The target is the TLDc domain-containing protein from Coregonus, shown here as a single chain, which may be one domain of it.

Target sequence: MGGMDCSTSTLTVIRDNYGQVFGAFCPTTLRISLSYYGTGHTFLFSFSPQLQVYEWKFSNSFFVKGSPDYLAFGGGGGLFGLWLDDGLIHGRSQRCDTFDNDVLSSSDDFLINDLEVWAIS

Starting binder, a 65-residue minibinder: MRASGIRIHEGEVEELELDVDSDDDIVRIKRSDIIKIQYRKEDGKVYLDFLDENDNILPEVEVSQ

Predicted starting complex, target first:
């Protein structure tokens, strides 16, 4: 089990402008990187309409990407499971290949009313 | 185990106090304004549990896809 001694996990939680709650868990710290990182223990979740967890579908390894312009979880084909802009004001959610997730909000596009990022170790 | 974080609301950043439990096996994130969760260590494995208002673990909805 390589890397367990560096086991800081990150939980990102959002309440959007529609009142919907959703987010992502990843087993690493969040960082800026030119490439995807993370592991298949990364998942998306939504409470809309009830708690749903979207785990890795083994389709690709596009778990987390921390671009200077955005933070994203899940990818493939130009789509992101959860995408947040650099100002943490605007977000998007689309079905992506990584998690085969439903749209996490009530709409593909949403505004971020509340954001929490928790480091768990 | 421990948890710490940040909250952003209406453009204001708040550092969230470390949520330290004296039990090494459970950290409950009680300072979240959005969700209630715990990070639980059992038999060398780590679990993230979503909780209701009474600290019961919420069941996940079965995805029929």
């Amino acid at each position: 089990m390589g890397g367990m001694d560096c086991s800081t996990s990150t939980l990102t939680v959002i309440r959007d402008n529609y009142g919907q709650v959703f987010g992502a868990f990843c087993p690493t710290t969040l960082r800026i990187s030119l490439s995807y990182y993370g592991t298949g223990h990364t998942f998306l979740f939504s409470f809309s309409p009830q708690l749903q967890v979207y785990e890795w579908k083994f389709s690709n390894s596009f778990f987390v990407k921390g671009s200077p312009d955005y933070l994203a979880f899940g990818g493939g084909g130009g789509l992101f499971g959860l995408w947040l802009d650099d100002g943490l004001i605007h977000g998007r959610s689309q079905r992506c290949d990584t998690f085969d997730n439903d749209v996490l909000s009530s709409s593909d596009d949403f505004l971020i009313n509340d954001l929490e990022v928790w480091a768990i170790s | 185990m421990r948890a710490s974080g940040i909250r952003i609301h209406e453009g204001e950043v708040e550092e969230l106090e470390l949520d330290v439990d004296s039990d090494d096996d459970i950290v409950r994130i009680k300072r979240s304004d959005i969700i209630k969760i715990q990070y639980r260590k059992e038999d060398g494995k780590v679990y993230l549990d979503f909780l209701d208002e009474n600290d019961n673990i919420l069941p996940e909805v079965e995805v029929s896809q």

The site poses a mixed chemical problem. One target strand, N113 to S121, has backbone available for pairing, and the binder's first strand lines up against it. Around that strand the target shows greasy and aromatic side chains (V13, F25, F43, F47, L51, W118, I120) close to charged ones (R15, D114, E116). A binder must cover the first group without leaving the second poorly matched. Nothing here has been measured in a laboratory: the structures are modelled, and each effect is called from a structure prediction model's own score for the interface. Each step below is compared with the current lead, which at first is the starting binder.

## Step 1: R2L, L16F, I35E, E60R

The complex formed by the target and the binder bearing R2L, L16F, I35E and E60R is likely much looser than with the current lead, which stays unchanged. In the lead, R2 pairs backbone to backbone with target S121, L16 lies against target W118, I35 touches target V13 and F47, and E60 has no lasting contact. With the changes, the model settles on no trustworthy placement, so there are no new contacts to read. One plausible inference is that I35E hurts by putting a negative charge where a greasy side chain met greasy neighbours, but the four changes cannot be separated.

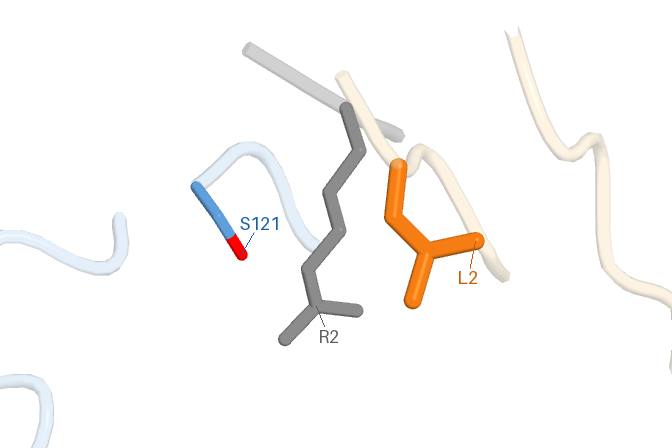
Close-up of R2L near target S121, with the old side chain in gray, the new one in orange and the target's residues in blue. Here and below, any dashes link polar atoms that lie close in one sampled model; some don't hold up in repeat predictions, and the text doesn't count them.

## Step 2: L16I, F50L, L58F, V61L

With L16I, F50L, L58F and V61L introduced, the predicted affinity of the binder for the target falls sharply, and the lead is kept. Before the changes, F50 on strand 5 touches target F43, F45, F47 and L51, L58 on strand 6 meets L51, and L16 meets W118, while V61 has no steady partner. Again the model gives no reliable placement. All four changes swap one greasy residue for another, so polarity is not the issue; shape may be, though the contacts cannot confirm it.

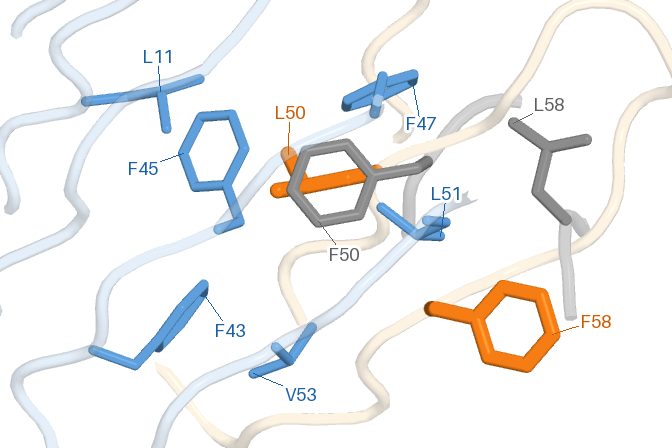
Close-up of F50L and L58F beside target L11, F43, F45, F47, L51 and V53.

## Step 3: M1I, L16A, S32A, L48V

Against the current lead, M1I, L16A, S32A and L48V together likely lose on binding, and none is carried forward. I1 only grazes target I120 and S121, A16 no longer reaches W118, and A32 gives up both the hydrogen bond to target E116 and the contact with W118 that S32 had. V48 still lies against F25 and F43. Elsewhere, binder L18 and V20 pick up contact with W118. The likeliest reading is that alanine is too small to replace what L16 and S32 supplied, with the blame unshared between them.

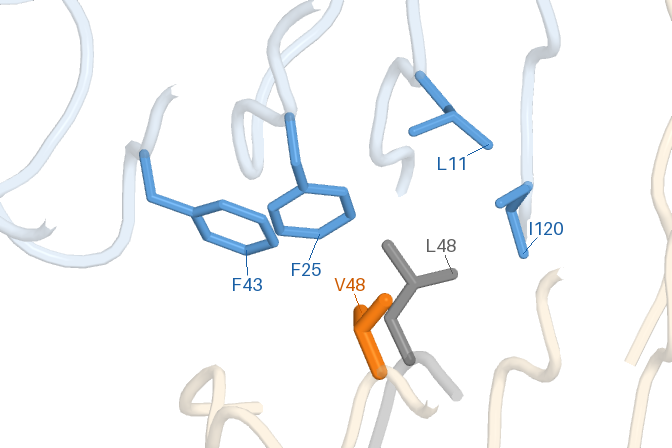
Close-up of L48V beside target L11, F25, F43 and I120.

## Step 4: R31V, S32F

With R31V and S32F, the binder may well bind the target far more avidly, and both changes enter the current lead. R31, on strand 3, had lain against W118; V31 touches target V13 and E116 instead. S32, in the loop that follows, had bonded to E116 and touched W118. F32 reaches V13, I14, R15, D114, L115 and E116, and its backbone hydrogen-bonds to E116. Binder D33 loses its backbone hydrogen bonds to R15 and E116, but also its uneasy closeness to the like-charged E116. The gain probably reflects the larger greasy surface now covered, although the pair was tested only together.

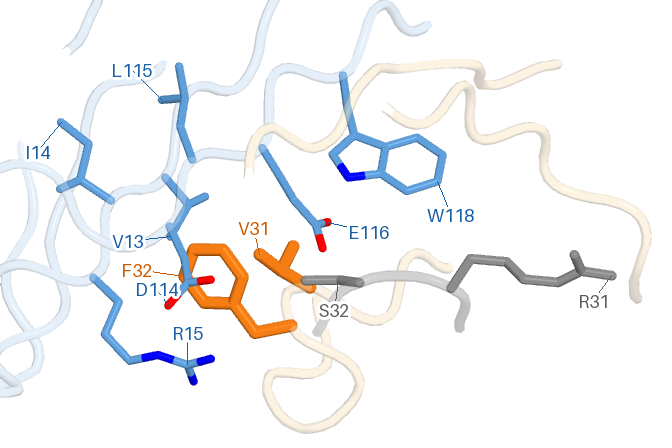
Close-up of R31V and S32F beside target V13, I14, R15, D114, L115, E116 and W118.

## Step 5: R2K, I29L, K30R, P59V

The complex formed by the target and the binder bearing R2K, I29L, K30R and P59V is likely tighter than with the current lead, so all four are carried forward. The contacts hardly move. K2 keeps the backbone pairing with S121, R30 brushes E116 as K30 did, and V59 still meets L51. L29, on strand 3, stays against W118 but loses I120, and L58 loses L51. These contacts do not explain the improvement.

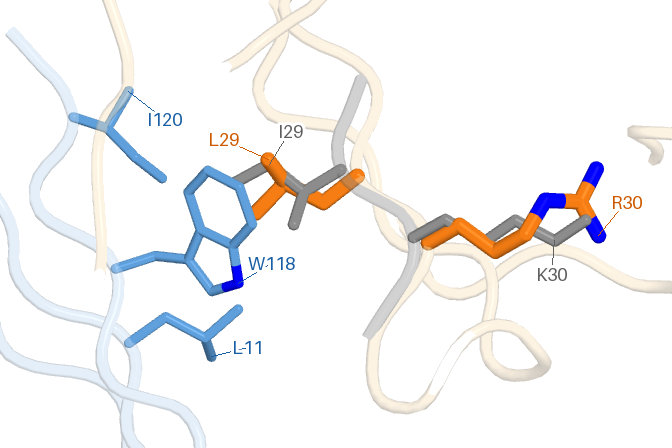
Close-up of I29L and K30R near target L11, W118 and I120.

## Step 6: I6V, L29N

With I6V and L29N introduced, the predicted affinity of the binder for the target falls sharply, and the lead stands. V6, on strand 1, keeps the backbone pairing with target V117 that I6 had. N29 merely brushes W118, where L29 had rested against it, while F32 gains contact with V21. A polar side chain facing a large aromatic one is a reasonable suspect, but this step alone does not isolate it.

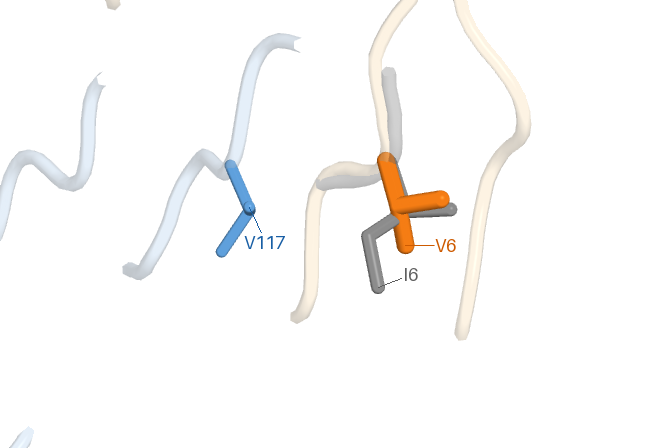
Close-up of I6V beside target V117.

## Step 7: K2I, S4L

Against the current lead, K2I and S4L likely tie on binding, and the lead is left as it was. I2 still pairs with S121 and L4 with A119, backbone to backbone in both cases. Binder Q65 gains contact with target P27, including a hydrogen bond to its backbone. The tie fits the idea that these two positions work mainly through backbone, which a new side chain leaves in place.

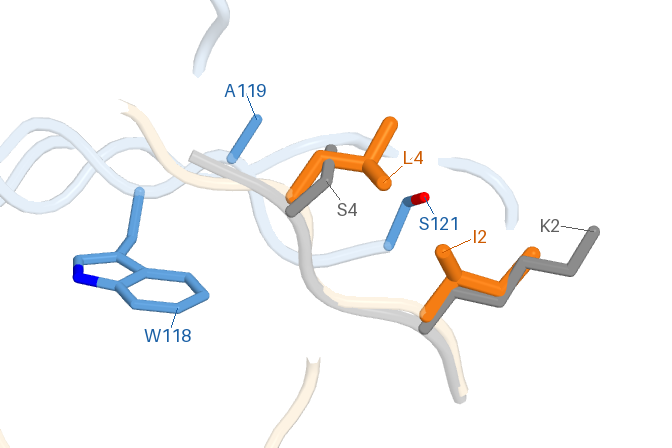
Close-up of K2I and S4L beside target W118, A119 and S121.

## Step 8: I6F, H9L, L16R, S64D

With I6F, H9L, L16R and S64D, the binder may well bind the target less avidly, and the lead does not change. F6 keeps the pairing with V117 and adds side-chain contact with L115 and V117. L9 touches D114, replacing the hydrogen bond from H9. R16 loses contact with E116 and W118, and D64 only skims H41, where S64 had made a backbone hydrogen bond. Losing the greasy L16 from W118 may matter, but the loss at position 64 came with it.

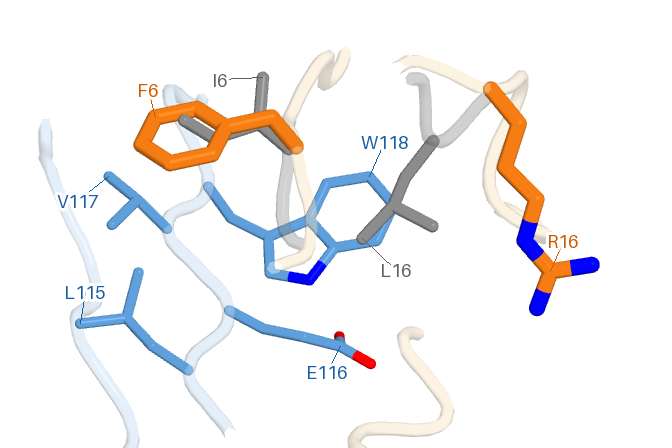
Close-up of I6F and L16R beside target L115, E116, V117 and W118.

## Step 9: H9F, L18G

The complex formed by the target and the binder bearing H9F and L18G is likely tighter than with the current lead, and both changes join it. H9, on strand 1, had hydrogen-bonded to target D114; F9 lies against that residue instead. Position 18, in a loop, just brushes W118 before and after. F32 now also touches V21, while M1 lets go of S121. Trading a hydrogen bond to an acid for aromatic contact is not an obvious gain, so the cause stays open.

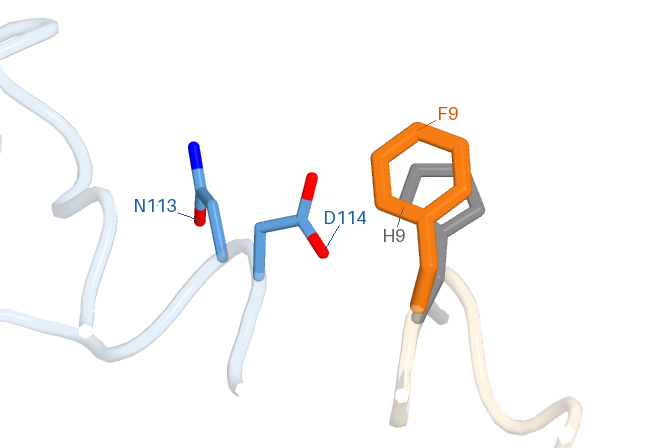
Close-up of H9F beside target N113 and D114.

## Step 10: L29D, V31T

With L29D and V31T introduced, the predicted affinity of the binder for the target falls sharply, and neither is kept. D29 has no lasting contact where L29 had met W118, and T31 keeps V13 but loses E116. Binder R28 moves in with a salt bridge to E116 and contact with W118, and F32 shifts its backbone hydrogen bond from E116 to R15. I35 loses V21, and V61 loses V53. The new salt bridge evidently does not compensate; placing a charge at the greasy position 29 is a likely reason.

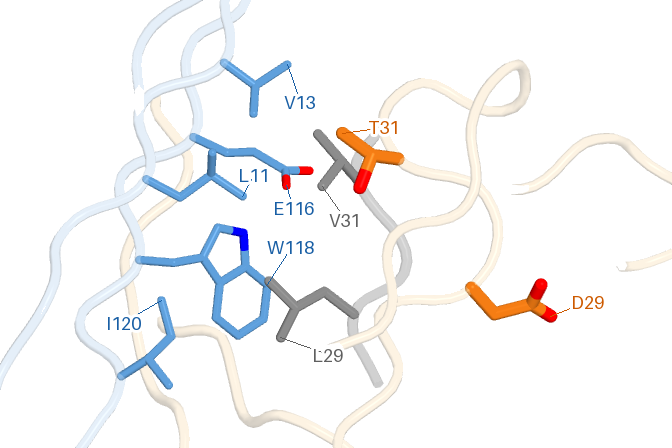
Close-up of L29D and V31T beside target L11, V13, E116, W118 and I120.

## Step 11: I6V, Y39F

Against the current lead, I6V and Y39F likely tie on binding, and the lead carries on without them. V6 pairs with V117 just as I6 did. F39, on strand 4, touches F25 and I120 as Y39 did, so the tyrosine's hydroxyl seems to add little here. Contact with V53 passes from V61 to F50.

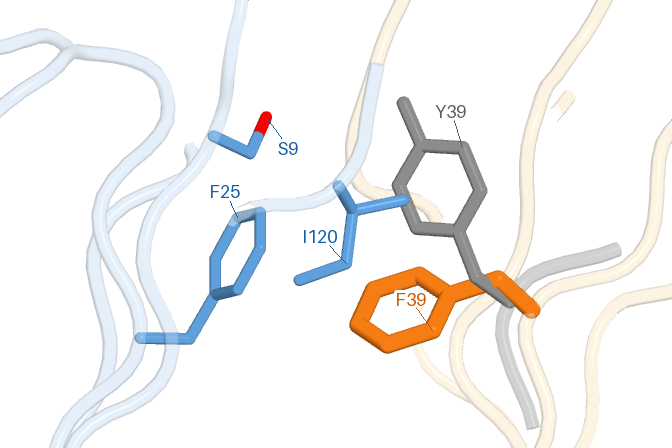
Close-up of Y39F beside target S9, F25 and I120.

## Step 12: K2L, E17K

With K2L and E17K, the binder may well bind the target just as before, and the lead is retained. L2 keeps the backbone pairing with S121. Position 17, on strand 2, grazes W118 with either residue, so even a reversal of charge there probably has little to act on.

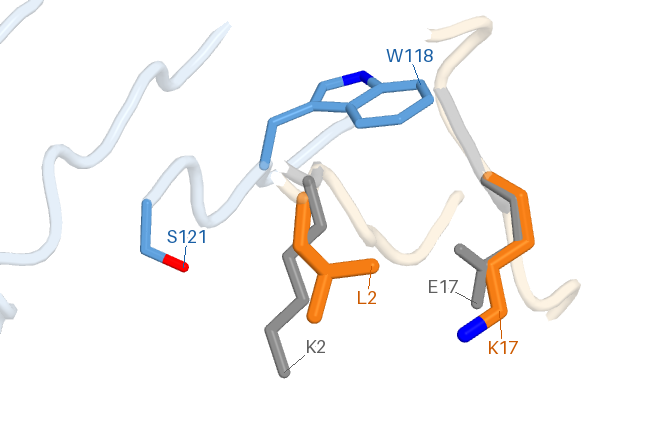
Close-up of K2L and E17K near target W118 and S121.

## Step 13: S4T, Y39I

The complex formed by the target and the binder bearing S4T and Y39I is likely no different from the current lead, which remains in place. T4 pairs with A119 as S4 did. I39 keeps I120 but loses F25, A3 loses I120, and F50 gains V53. Greasy contact with I120 may be most of what position 39 needs to provide.

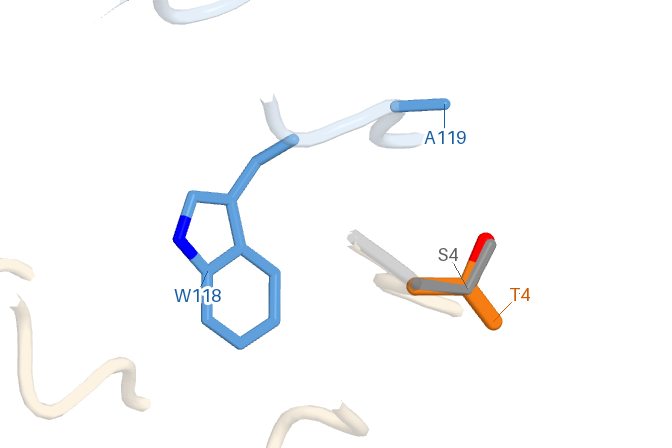
Close-up of S4T beside target W118 and A119.

## Step 14: K2R, V31I, F32V, Y39I

With K2R, V31I, F32V and Y39I introduced, the predicted affinity of the binder for the target falls, and the lead is unaltered. R2 keeps its pairing with S121, I31 adds W118 to V13 and E116, and I39 again keeps only I120. V32 makes backbone hydrogen bonds to R15 and E116 but gives up V13, I14 and L115. The smaller side chain at 32 covers less of the target, which is the likeliest cause, though not an isolated one.

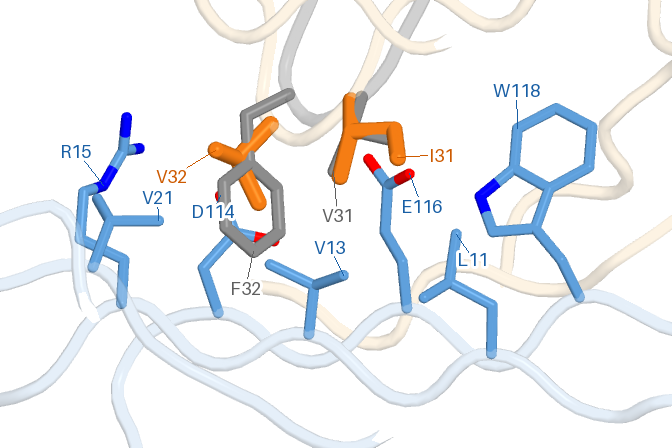
Close-up of V31I and F32V beside target L11, V13, R15, V21, D114, E116 and W118.

## Step 15: I6Y, V31K

Against the current lead, I6Y and V31K likely lose heavily on binding, and both are dropped. Y6 still pairs with V117. K31 has no steady contact where V31 had touched V13 and E116, and F32 loses its backbone hydrogen bond to E116. R30 gains W118, and D33 forms a salt bridge with R15. Lysine is probably too polar to replace valine beside V13, but the bulkier Y6 could share the blame.

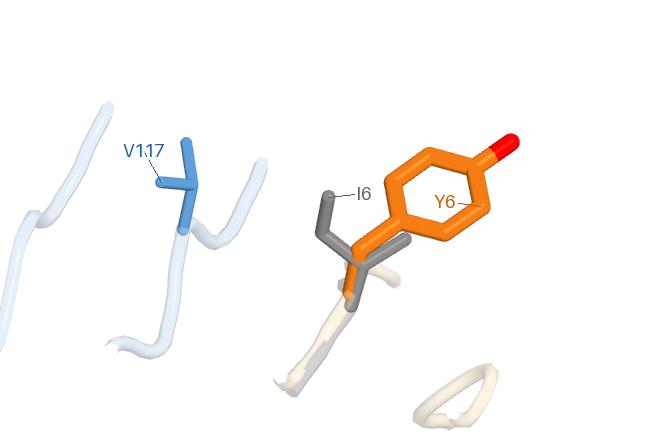
Close-up of I6Y beside target V117.

## Step 16: I6V, F9Q

With I6V and F9Q, the binder may well bind the target just as before, and the lead stays put. V6 again preserves the pairing with V117. Q9 touches D114 and hydrogen-bonds to it, while R7 loses a salt bridge with D114 along with its closeness to the like-charged R15. These shifts may roughly cancel.

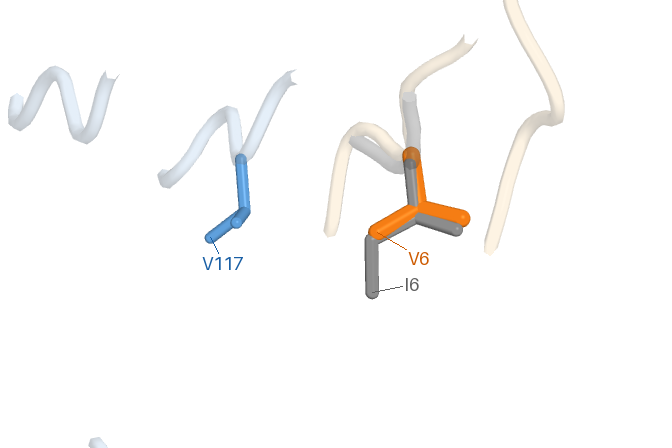
Close-up of I6V beside target V117.

## The final design

The lead set at step 9 is the final design, predicted to bind far better than the starting binder. It carries R2K, H9F, L18G, I29L, K30R, R31V, S32F and P59V.

Final binder sequence: MKASGIRIFEGEVEELEGDVDSDDDIVRLRVFDIIKIQYRKEDGKVYLDFLDENDNILVEVEVSQ

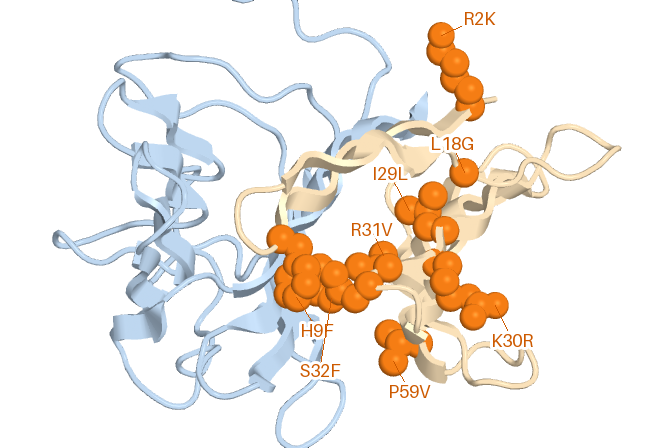
The whole final complex, with the target in pale blue, the binder in pale orange and the side chains that differ from the start as orange spheres.

## What this target wants from a binder

The predictions favor a first strand that pairs its backbone with the target's 115 to 121 strand through positions 2, 4, 6 and 8. Side chains at 2 and 4 look flexible. Position 6 accepts isoleucine or valine, whereas phenylalanine and tyrosine appear only in losing combinations. At 9, phenylalanine and glutamine seem interchangeable beside D114.

The centre of the interface asks for greasy side chains. Leucine at 29 suits W118; both polar replacements, asparagine and aspartate, come with large predicted losses, and I6V, the partner of asparagine, ties in two other pairings. Valine at 31 suits V13, while threonine and lysine appear in losing sets. Phenylalanine at 32 gives the broadest coverage, and serine, alanine and valine are all found in weaker designs. Leucine at 16 is best left alone, since every replacement tried sits in a losing set, though never by itself. Position 39 tolerates tyrosine, phenylalanine or isoleucine against I120.

What to avoid, on these predictions, is polar or charged side chains facing W118 and V13, and shrinking the side chain at 32. New salt bridges at the rim did not make up for such losses. The roles of 35, 48 and 50 against the target's greasy patch are plausible but rest on bundled changes, so they remain the least certain lessons.